Recognition of beta-L-arabinobiosidase by an antibody Fv

The starting design was an antibody Fv that lay across strands and neighbouring loops of beta-L-arabinobiosidase (HypBA2) from Bifidobacterium longum subsp. longum, touching the target with both chains. All structures and changes in binding described here came from computation, not measurement.

Target sequence: TNVDSASKSTTNVAKDADVTGTTYAEKDTNYPAKNAVDGKTVMESFWGTKGSENKTDTLNIKFKDGKQKIDDIRLYFYQSSSSQTISGYAEPANYKLEYQKDDGTWAPIADQVRTPNYAGANYNRIQFTPVETTTIRVTFTPQAGMAVGVKEIEAYNT

Starting design: VH: QVQLVQSGAEVKKPGASVKVSCKAFGYTFTWYRMHWVRQAPGQGLEWVGWIHPNSGNTNYAQKFQGRVTMTRDTSISTAYMELSRLRSDDTAVYYCARIWHAFDAFDIWGQGTMVTVSS VL: DIQMTQSPSSVSASVGDRVTIACRASESISSYLNWYQQRPGKAPQLLIYAASRLQSGVPSRFSGSGSGTDFTLTINSLQPEDFATYYCQQSWTKPYTFGGGTKLEIK

Predicted starting complex, target first:
């Protein structure tokens, strides 16, 4: 789907996006950045930052179909449970959303309405004044002593 | 109509404790972290810490670690900051401030509570 | 920690003047820079977020600019109520730090 074909869509334009430029991949290949854009929100498929020495890590999402109009991002975090799951993951302390302008520079996505307003443990919906872009990035600040796991990021024009 | 209303001024002796309250009006209290920032007379702004009202989780500036406790009562939309073992250099106006998470900006501030520590 | 340096520490200006206040971060903070106005005896109030976005209800004579490490707050056509101290605050990474303030005195 491109900007000219529809004004609104139920299509997730982040699915199968190019994640090159993501600042960290888990040393273990089980949790690579591509897991955040594979269309799966199940526990076993996430991008994980466990082992990262960075203060923040950035997930970079270049849309496979080029420039898209988007106004709705959905973020799904992995969190470890006490029962039997992969340990050391919790939702980030916060996340920052940016889009790439036509001149290649980055700008914050302004006018965000977040549901929930803080980083929710699993599902987060972020609605905003539409932007047209080829690429978004999300920078995560982890909670102290925890790593960030992203099960999926989705982007829509709703 | 969104506002934060704090408890009144306090005068304390060195070694005592003080507990300041901050009541939220006009918004969903549990959706925003509450921060505390203080300002000594004639000085700039100094961050004390935050509480996440939904979970009760806290984070304190290292300078205050061990002396500050932040709590909340979600049934009355009120956050509290307690500072113990007061000394004269704790004399300051203490503000609560709501954080707008998208930009980590303090978009709503309480009116401030003057805490004076004097022998 | 990211250190925020404001300059000047104080400035005197007349009603109607244009005033520019600078804020420098010790490392890049992208556009995550907020400005606050604190009138004497009052709590700070959010003025500008994301370097250049005006908070609701803020007069258009205020503007912000910059990205990376260098930011400015500009007041066009200074009014008597603009007598205040102005603080920048970075919101890129914890701990979120404030500049030392710029006191604006109106003659």
């Amino acid at each position: 789907t491109n900007v000219d074909s529809a004004s609104k869509s139920t299509t997730n334009v982040a699915k199968d996006a190019d994640v090159t430029g993501t600042t960290y991949a888990e040393k273990d290949t089980n949790y690579p950045a591509k897991n955040a854009v594979d269309g799966k929100t199940v526990m076993e498929s996430f991008w994980g930052t466990k082992g990262s020495e960075n203060k923040t890590d950035t997930l970079n999402i270049k849309f496979k179909d080029g420039k898209q109009k988007i106004d709705d991002i959905r973020l799904y975090f992995y969190q470890s449970s006490s029962s039997q799951t992969i340990s050391g993951y919790a939702e980030p302390a916060n996340y920052k959303l940016e889009y790439q302008k036509d001149d290649g520079t980055w700008a914050p996505i302004a006018d965000q309405v977040r549901t929930p307003n803080y980083a929710g443990a699993n599902y987060n919906r972020i609605q905003f004044t539409p932007v047209e872009t080829t690429t978004i990035r999300v920078t995560f600040t982890p909670q102290a002593g925890m790593a960030v796991g992203v099960k999926e990021i989705e982007a829509y024009n709703t | 109509q969104v506002q934060l209303v704090q408890s009144g001024a306090e005068v304390k002796k060195p070694g005592a404790s003080v507990k300041v309250s901050c009541k939220a009006f006009g918004y969903t209290f549990t959706w925003y972290r509450m921060h505390w920032v203080r300002q000594a007379p004639g000085q700039g702004l100094e961050w004390v810490g935050w509480i996440h009202p939904n979970s009760g989780n806290t984070n304190y500036a290292q300078k205050f670690q061990g002396r500050v406790t932040m709590t909340r009562d979600t049934s009355i939309s009120t956050a509290y900051m307690e500072l113990s073992r007061l000394r004269s250099d704790d004399t300051a106006v203490y503000y609560c401030a709501r954080i707008w998470h998208a930009f980590d900006a303090f978009d709503i501030w309480g009116q401030g509570t003057m805490v004076t520590v004097s022998s | 920690d990211i250190q925020m340096t404001q300059s000047p520490s104080s400035v005197s200006a007349s009603v109607g003047d244009r005033v520019t206040i600078a804020c420098r971060a010790s490392e890049s903070i992208s556009s995550y820079l907020n400005w606050y106005q604190q009138r004497p005896g009052k709590a700070p109030q959010l003025l500008i977020y994301a370097a250049s976005r005006l908070q609701s209800g803020v007069p258009s004579r205020f503007s912000g600019s910059g990205s990376g490490t260098d930011f400015t707050l500009t007041i066009n056509s200074l009014q008597p109520e603009d007598f205040a101290t102005y603080y920048c605050q970075q919101s890129w990474t914890k701990p979120y730090t404030f500049g030392g303030g710029t006191k604006l005195e109106i003659k």

Residues were numbered sequentially along each chain shown, rather than by an antibody convention. Heavy-chain Trp31, Tyr32, His52, Asn54 and His101 gathered around the target segment from Thr115 to Tyr118. In the third heavy-chain binding loop, Phe103 rested on target Ala110, and Asp104 formed a salt bridge with target Lys96. Light-chain Tyr32 and Trp92 also lay against that lysine, while light-chain Arg53 paired with target Asp111.

The first design changed heavy-chain isoleucine 99 to histidine, which was predicted to worsen binding greatly. The isoleucine had only grazed target Asn117, so direct contact did little to explain the loss, and the histidine design could not be placed reliably on the target. A polar ring may have disturbed the base of the third heavy-chain loop. The isoleucine was kept.

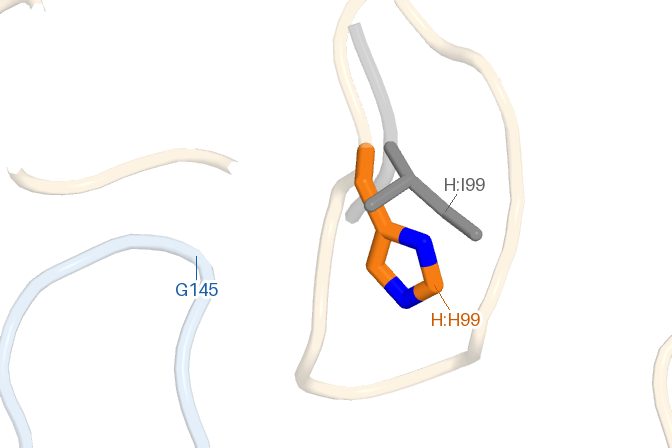
Heavy-chain isoleucine 99 (gray) to histidine (orange), with target Gly145 (blue) and the earlier binder superimposed on the new pose. These views use one predicted model apiece and draw its polar contacts as dashes; some don't hold up in repeat predictions, and the text doesn't count them.

Modeling suggested that, upon mutation of light-chain tyrosine 32 to lysine, the starting design lost much of its affinity. The tyrosine had covered target Lys96, Glu98 and Pro108, whereas the lysine design found no dependable pose. Although lysine could in principle pair with the glutamate, it lacked the broad ring that probably suited the proline and the hydrocarbon portions of the charged side chains. The mutation was dropped.

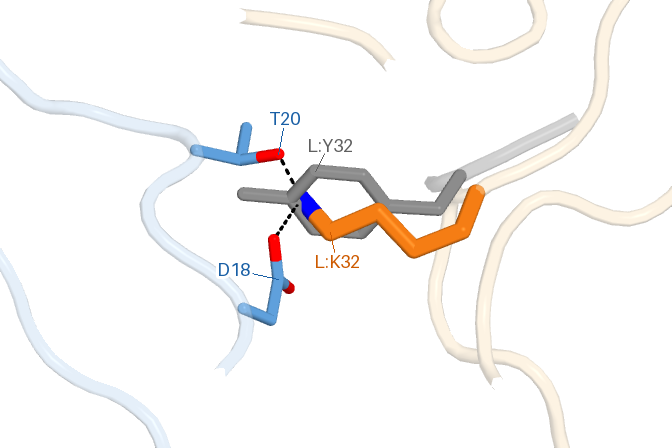
Light-chain tyrosine 32 to lysine, with target Asp18 and Thr20 and the earlier binder overlaid on the new pose.

For light-chain serine 30 to arginine, the computed verdict was strongly destabilizing for binding. The serine had formed a hydrogen bond to target Glu98. Arginine offered a complementary charge, but the resulting complex was too uncertain to show any salt bridge, and the long side chain may not have fitted. The starting design remained the best design so far.

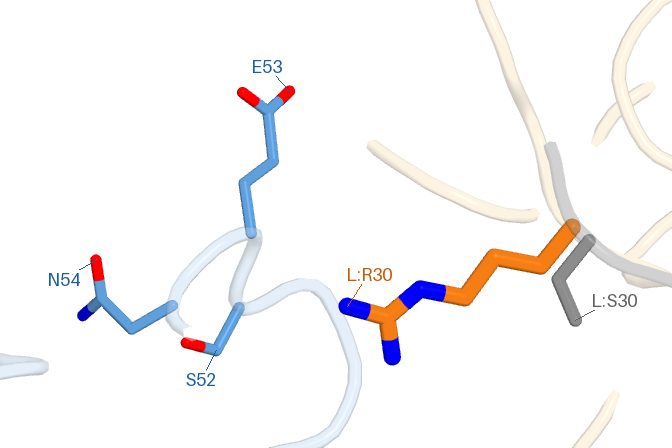
Light-chain serine 30 to arginine, with target Ser52, Glu53 and Asn54 and the earlier binder overlaid on the new pose.

Next came heavy-chain phenylalanine 103 to tyrosine, which was predicted to improve binding. The ring still rested on target Ala110, but the residue now also lay against Gln112 and formed hydrogen bonds to the target backbone at Ile109, Asp111 and Gln112. Nearby, heavy-chain Trp100 gained a hydrogen bond to the backbone of target Gln112. A hydroxyl can both donate and accept hydrogen bonds, and adding one apparently satisfied exposed peptide groups in this loop without sacrificing the ring's packing. This became the best design so far.

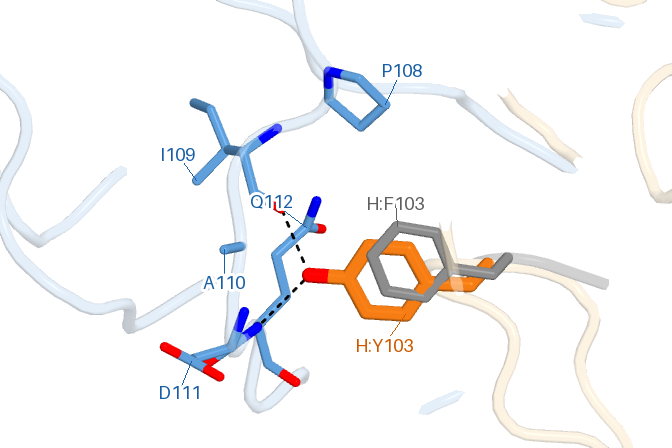
Heavy-chain phenylalanine 103 to tyrosine, beside target Pro108 through Gln112.

When light-chain serine 30 was changed to glycine in that design, modeling suggested a large loss of affinity. Here the serine had only brushed target Glu98, and the glycine design gave no trustworthy arrangement, so the contacts left the result unexplained. Since arginine had also fared poorly, serine may have helped shape the loop by being compact without the flexibility of glycine. It was retained.

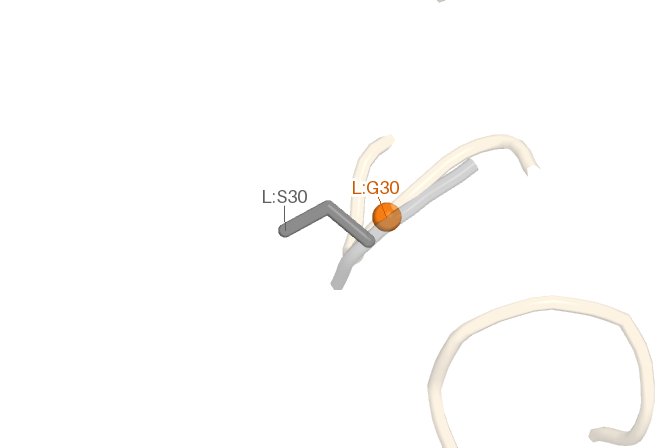
Light-chain serine 30 to glycine, with the earlier binder overlaid on the new pose and no target residue near enough to draw.

The mutation of heavy-chain tyrosine 103 to isoleucine was computed to be severely destabilizing for binding. The tyrosine had combined packing against target Ala110 and Gln112 with hydrogen bonds to the adjoining backbone, while no contacts could be assigned with confidence to its replacement. Branched and nonpolar, isoleucine presumably lacked both the reach and the hydrogen bonding that suited this loop. The tyrosine stayed.

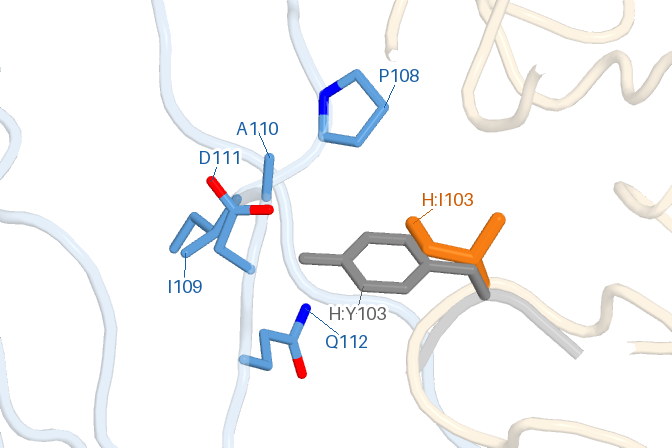
Heavy-chain tyrosine 103 to isoleucine, with target Pro108 through Gln112.

Another design combined heavy-chain histidine 52 to tyrosine with light-chain serine 31 to isoleucine, and was predicted to bind far worse than the best design so far. The histidine had leaned on target Tyr118 and the serine on target Pro108. With both enlarged, the binder's position became uncertain. Crowding at either site was plausible, but the effects could not be separated, and neither mutation was carried forward.

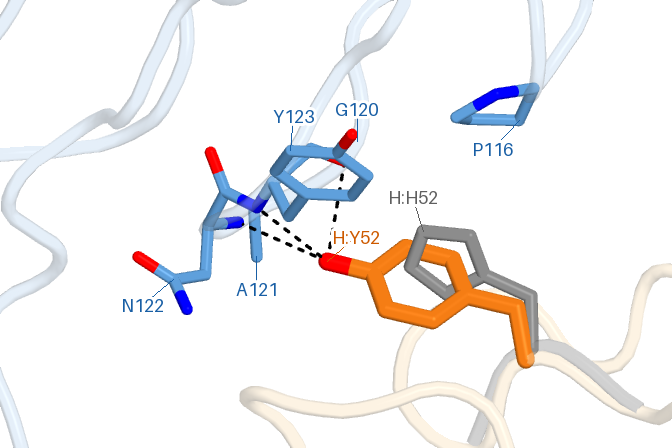
Heavy-chain histidine 52 to tyrosine, with target Pro116 and Gly120 through Tyr123 and the earlier binder overlaid on the new pose.

Modeling indicated that, upon mutation of light-chain tyrosine 32 to glutamate, affinity fell steeply. In the best design so far, the ring lay against target Lys96 and Pro108. Glutamate might have attracted that lysine, yet no reliable complex emerged. With either charge faring badly here, the likeliest reading was that the patch favored a flat packing surface, and the tyrosine was again kept.

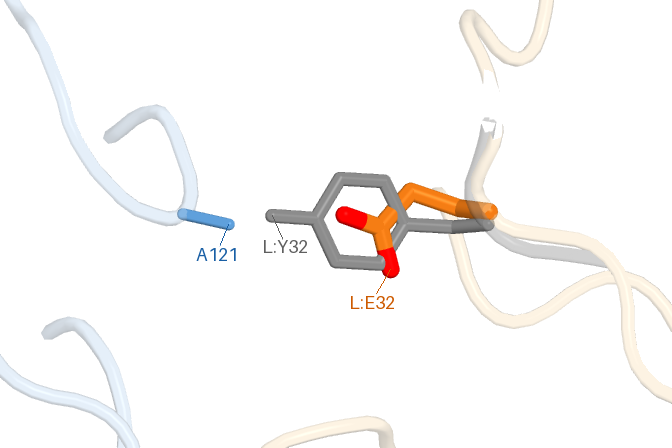
Light-chain tyrosine 32 to glutamate, with target Ala121 and the earlier binder overlaid on the new pose.

For heavy-chain tyrosine 103 to threonine, the predicted verdict was a large destabilization of binding, and the mutation was set aside. Threonine retained a hydroxyl but held it close to the main chain, probably too far from the target backbone at Ile109, Asp111 and Gln112 that tyrosine had reached. Its own pose was too doubtful to confirm this. Together with phenylalanine and isoleucine, it suggested that the ring supplied packing and reach, and that the hydroxyl helped when carried at the ring's tip.

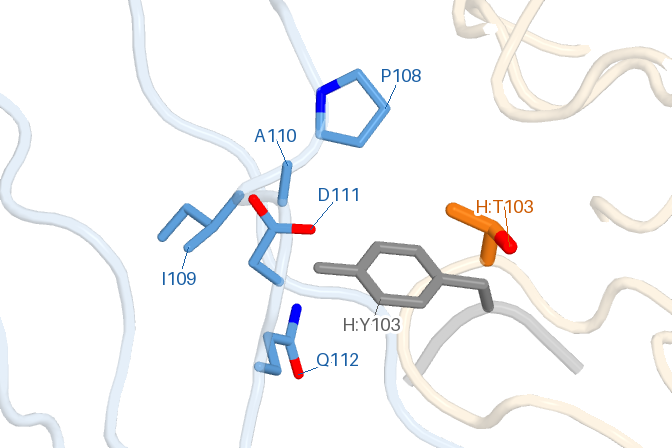
Heavy-chain tyrosine 103 to threonine, with target Pro108 through Gln112.

The next design paired heavy-chain tryptophan 31 to glycine with heavy-chain tryptophan 100 to glutamine, which together were predicted to improve binding greatly. Trp31 had lain on target Thr115 and Pro116, with backbone-to-backbone hydrogen bonds to Asn117 and Tyr118, whereas glycine only skimmed the latter residues. Gln100 made no lasting contact in place of the tryptophan's bond to the backbone of target Gln112.

Elsewhere, heavy-chain Trp50 settled on target Ala93, heavy-chain Asn57 formed a hydrogen bond to target Gln143, and light-chain Trp92 regained contact with target Thr139. Heavy-chain Ala102 left target Arg114, and heavy-chain Tyr103 lost its packing against target Ala110 and its bond to Gln112. Removing the bulky rings may have let the Fv seat itself differently, although neither mutation could be credited alone. Both joined Tyr103 in the best design so far.

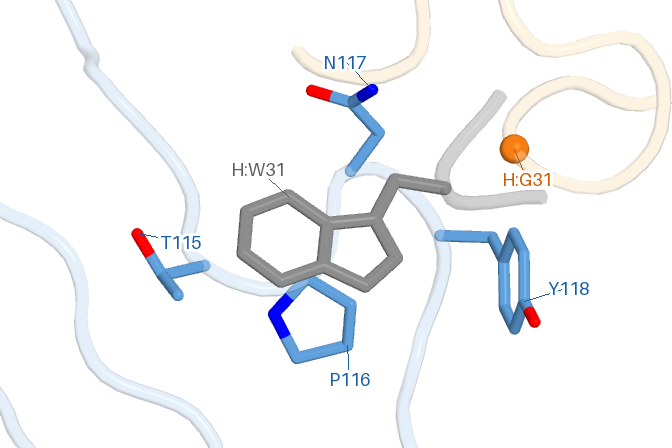
Heavy-chain tryptophan 31 to glycine, beside target Thr115, Pro116, Asn117 and Tyr118.

Modeling suggested that, upon mutation of heavy-chain arginine 33 to leucine, this binder lost affinity. The arginine had donated a hydrogen bond to the backbone of target Ala93, a residue that leucine scarcely reached. Heavy-chain Asn59 gained packing and a hydrogen bond with target Ala144, and the backbone of heavy-chain His101 bonded to target Arg114, but the backbone of light-chain Trp92 lost its bond to target Lys96. The gains apparently did not cover the losses, and leucine was not adopted.

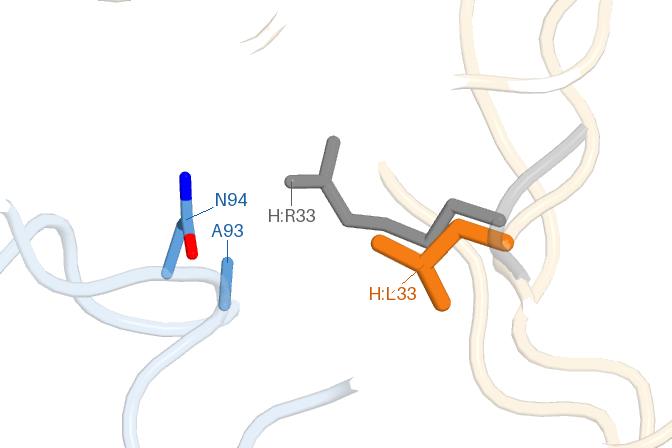
Heavy-chain arginine 33 to leucine, with target Ala93 and Asn94.

Changing heavy-chain histidine 52 to valine was computed to be strongly destabilizing for binding. The histidine ring had rested against target Tyr118, and with valine the binder had no well-defined placement. A short, branched side chain was probably a poor substitute for contact between rings. The best design so far kept its histidine.

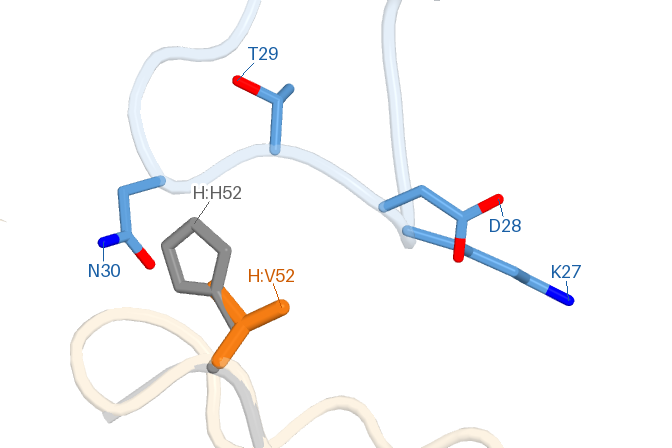
Heavy-chain histidine 52 to valine, with target Lys27 through Asn30 and the earlier binder overlaid on the new pose.

Then came heavy-chain arginine 33 to alanine, which was predicted to leave binding about the same. Alanine gave up the hydrogen bond to target Ala93 and made no persistent contact. Heavy-chain Tyr103 recovered its bond to the backbone of target Gln112, and the backbone of light-chain Lys94 bonded to target Lys55. In exchange, heavy-chain Trp50 left target Ala93, heavy-chain Asp104 lost its bond to target Asn94, and light-chain Arg53 parted from target Asp111. The arginine's hydrogen bond thus seemed dispensable, so its loss alone could not explain the leucine result. The best design so far was unchanged.

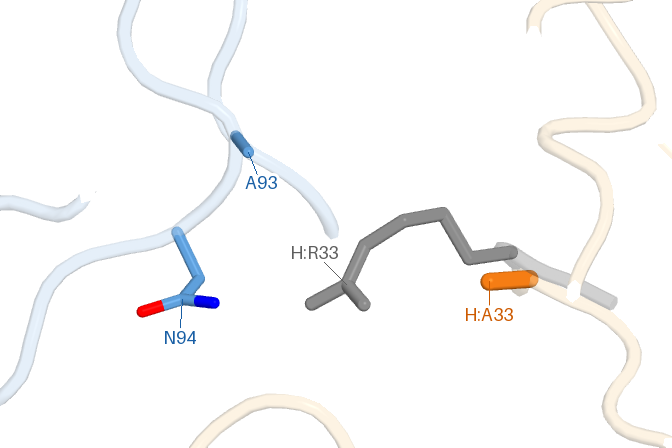
Heavy-chain arginine 33 to alanine, with target Ala93 and Asn94.

Upon mutation of heavy-chain arginine 33 to phenylalanine, modeling suggested a slight gain in affinity. The ring replaced the hydrogen bond with packing against target Ala93 and Tyr118. Heavy-chain Pro53 also closed onto that tyrosine, and the backbone of heavy-chain His101 bonded to target Arg114. A flat ring may have spanned a space that leucine fitted awkwardly and alanine left open to rearrangement. The mutation was kept.

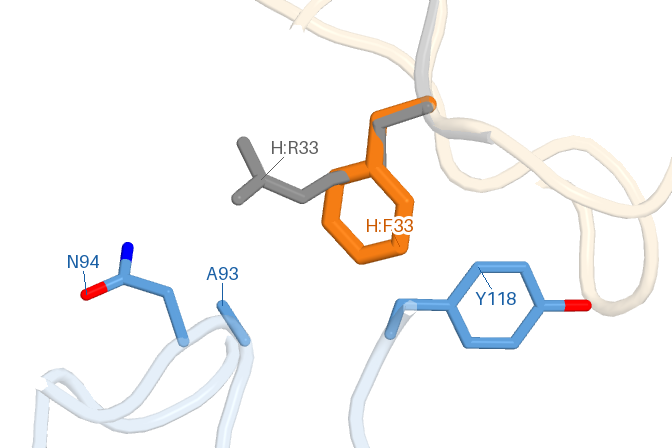
Heavy-chain arginine 33 to phenylalanine, with target Ala93, Asn94 and Tyr118.

This design was the best overall, with a confidently modeled interface and far better predicted binding than the start. It carried heavy-chain Gly31, Phe33, Gln100 and Tyr103, and an unaltered light chain.

Final design: VH: QVQLVQSGAEVKKPGASVKVSCKAFGYTFTGYFMHWVRQAPGQGLEWVGWIHPNSGNTNYAQKFQGRVTMTRDTSISTAYMELSRLRSDDTAVYYCARIQHAYDAFDIWGQGTMVTVSS VL: DIQMTQSPSSVSASVGDRVTIACRASESISSYLNWYQQRPGKAPQLLIYAASRLQSGVPSRFSGSGSGTDFTLTINSLQPEDFATYYCQQSWTKPYTFGGGTKLEIK

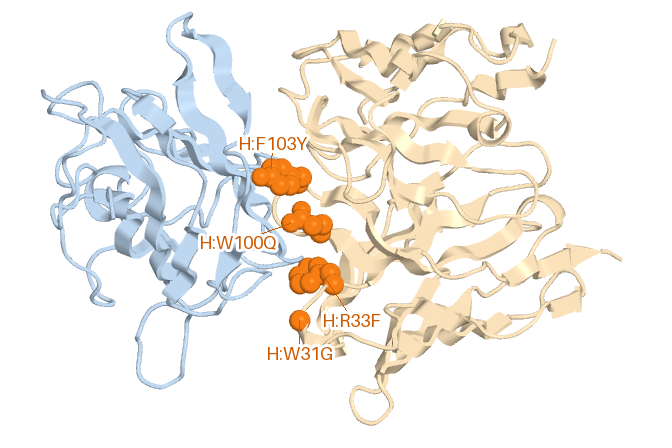
The whole final complex, with the target pale blue, the binder pale orange and the side chains that differ from the start as orange spheres.

Taken together, the predictions favored rings at particular sites. They preferred tyrosine at heavy-chain 103, reaching the target backbone at Ile109 and Asp111, and tyrosine at light-chain 32, covering target Lys96, Glu98 and Pro108. Around target Tyr118 they favored histidine at heavy-chain 52 and, by a small margin, phenylalanine at heavy-chain 33. Salt bridges from heavy-chain Asp104 to target Lys96 and from light-chain Arg53 to target Asp111 accompanied this packing, though neither position was varied.

Bulk was not favored everywhere, since glycine and glutamine at heavy-chain 31 and 100, as a pair, were much preferred to tryptophans. The predictions also favored keeping heavy-chain Ile99 and light-chain Ser30 despite their modest contacts. They weighed against either charge at light-chain 32, short branched side chains at heavy-chain 52 or 103, leucine at heavy-chain 33, and enlarging heavy-chain 52 and light-chain 31 together.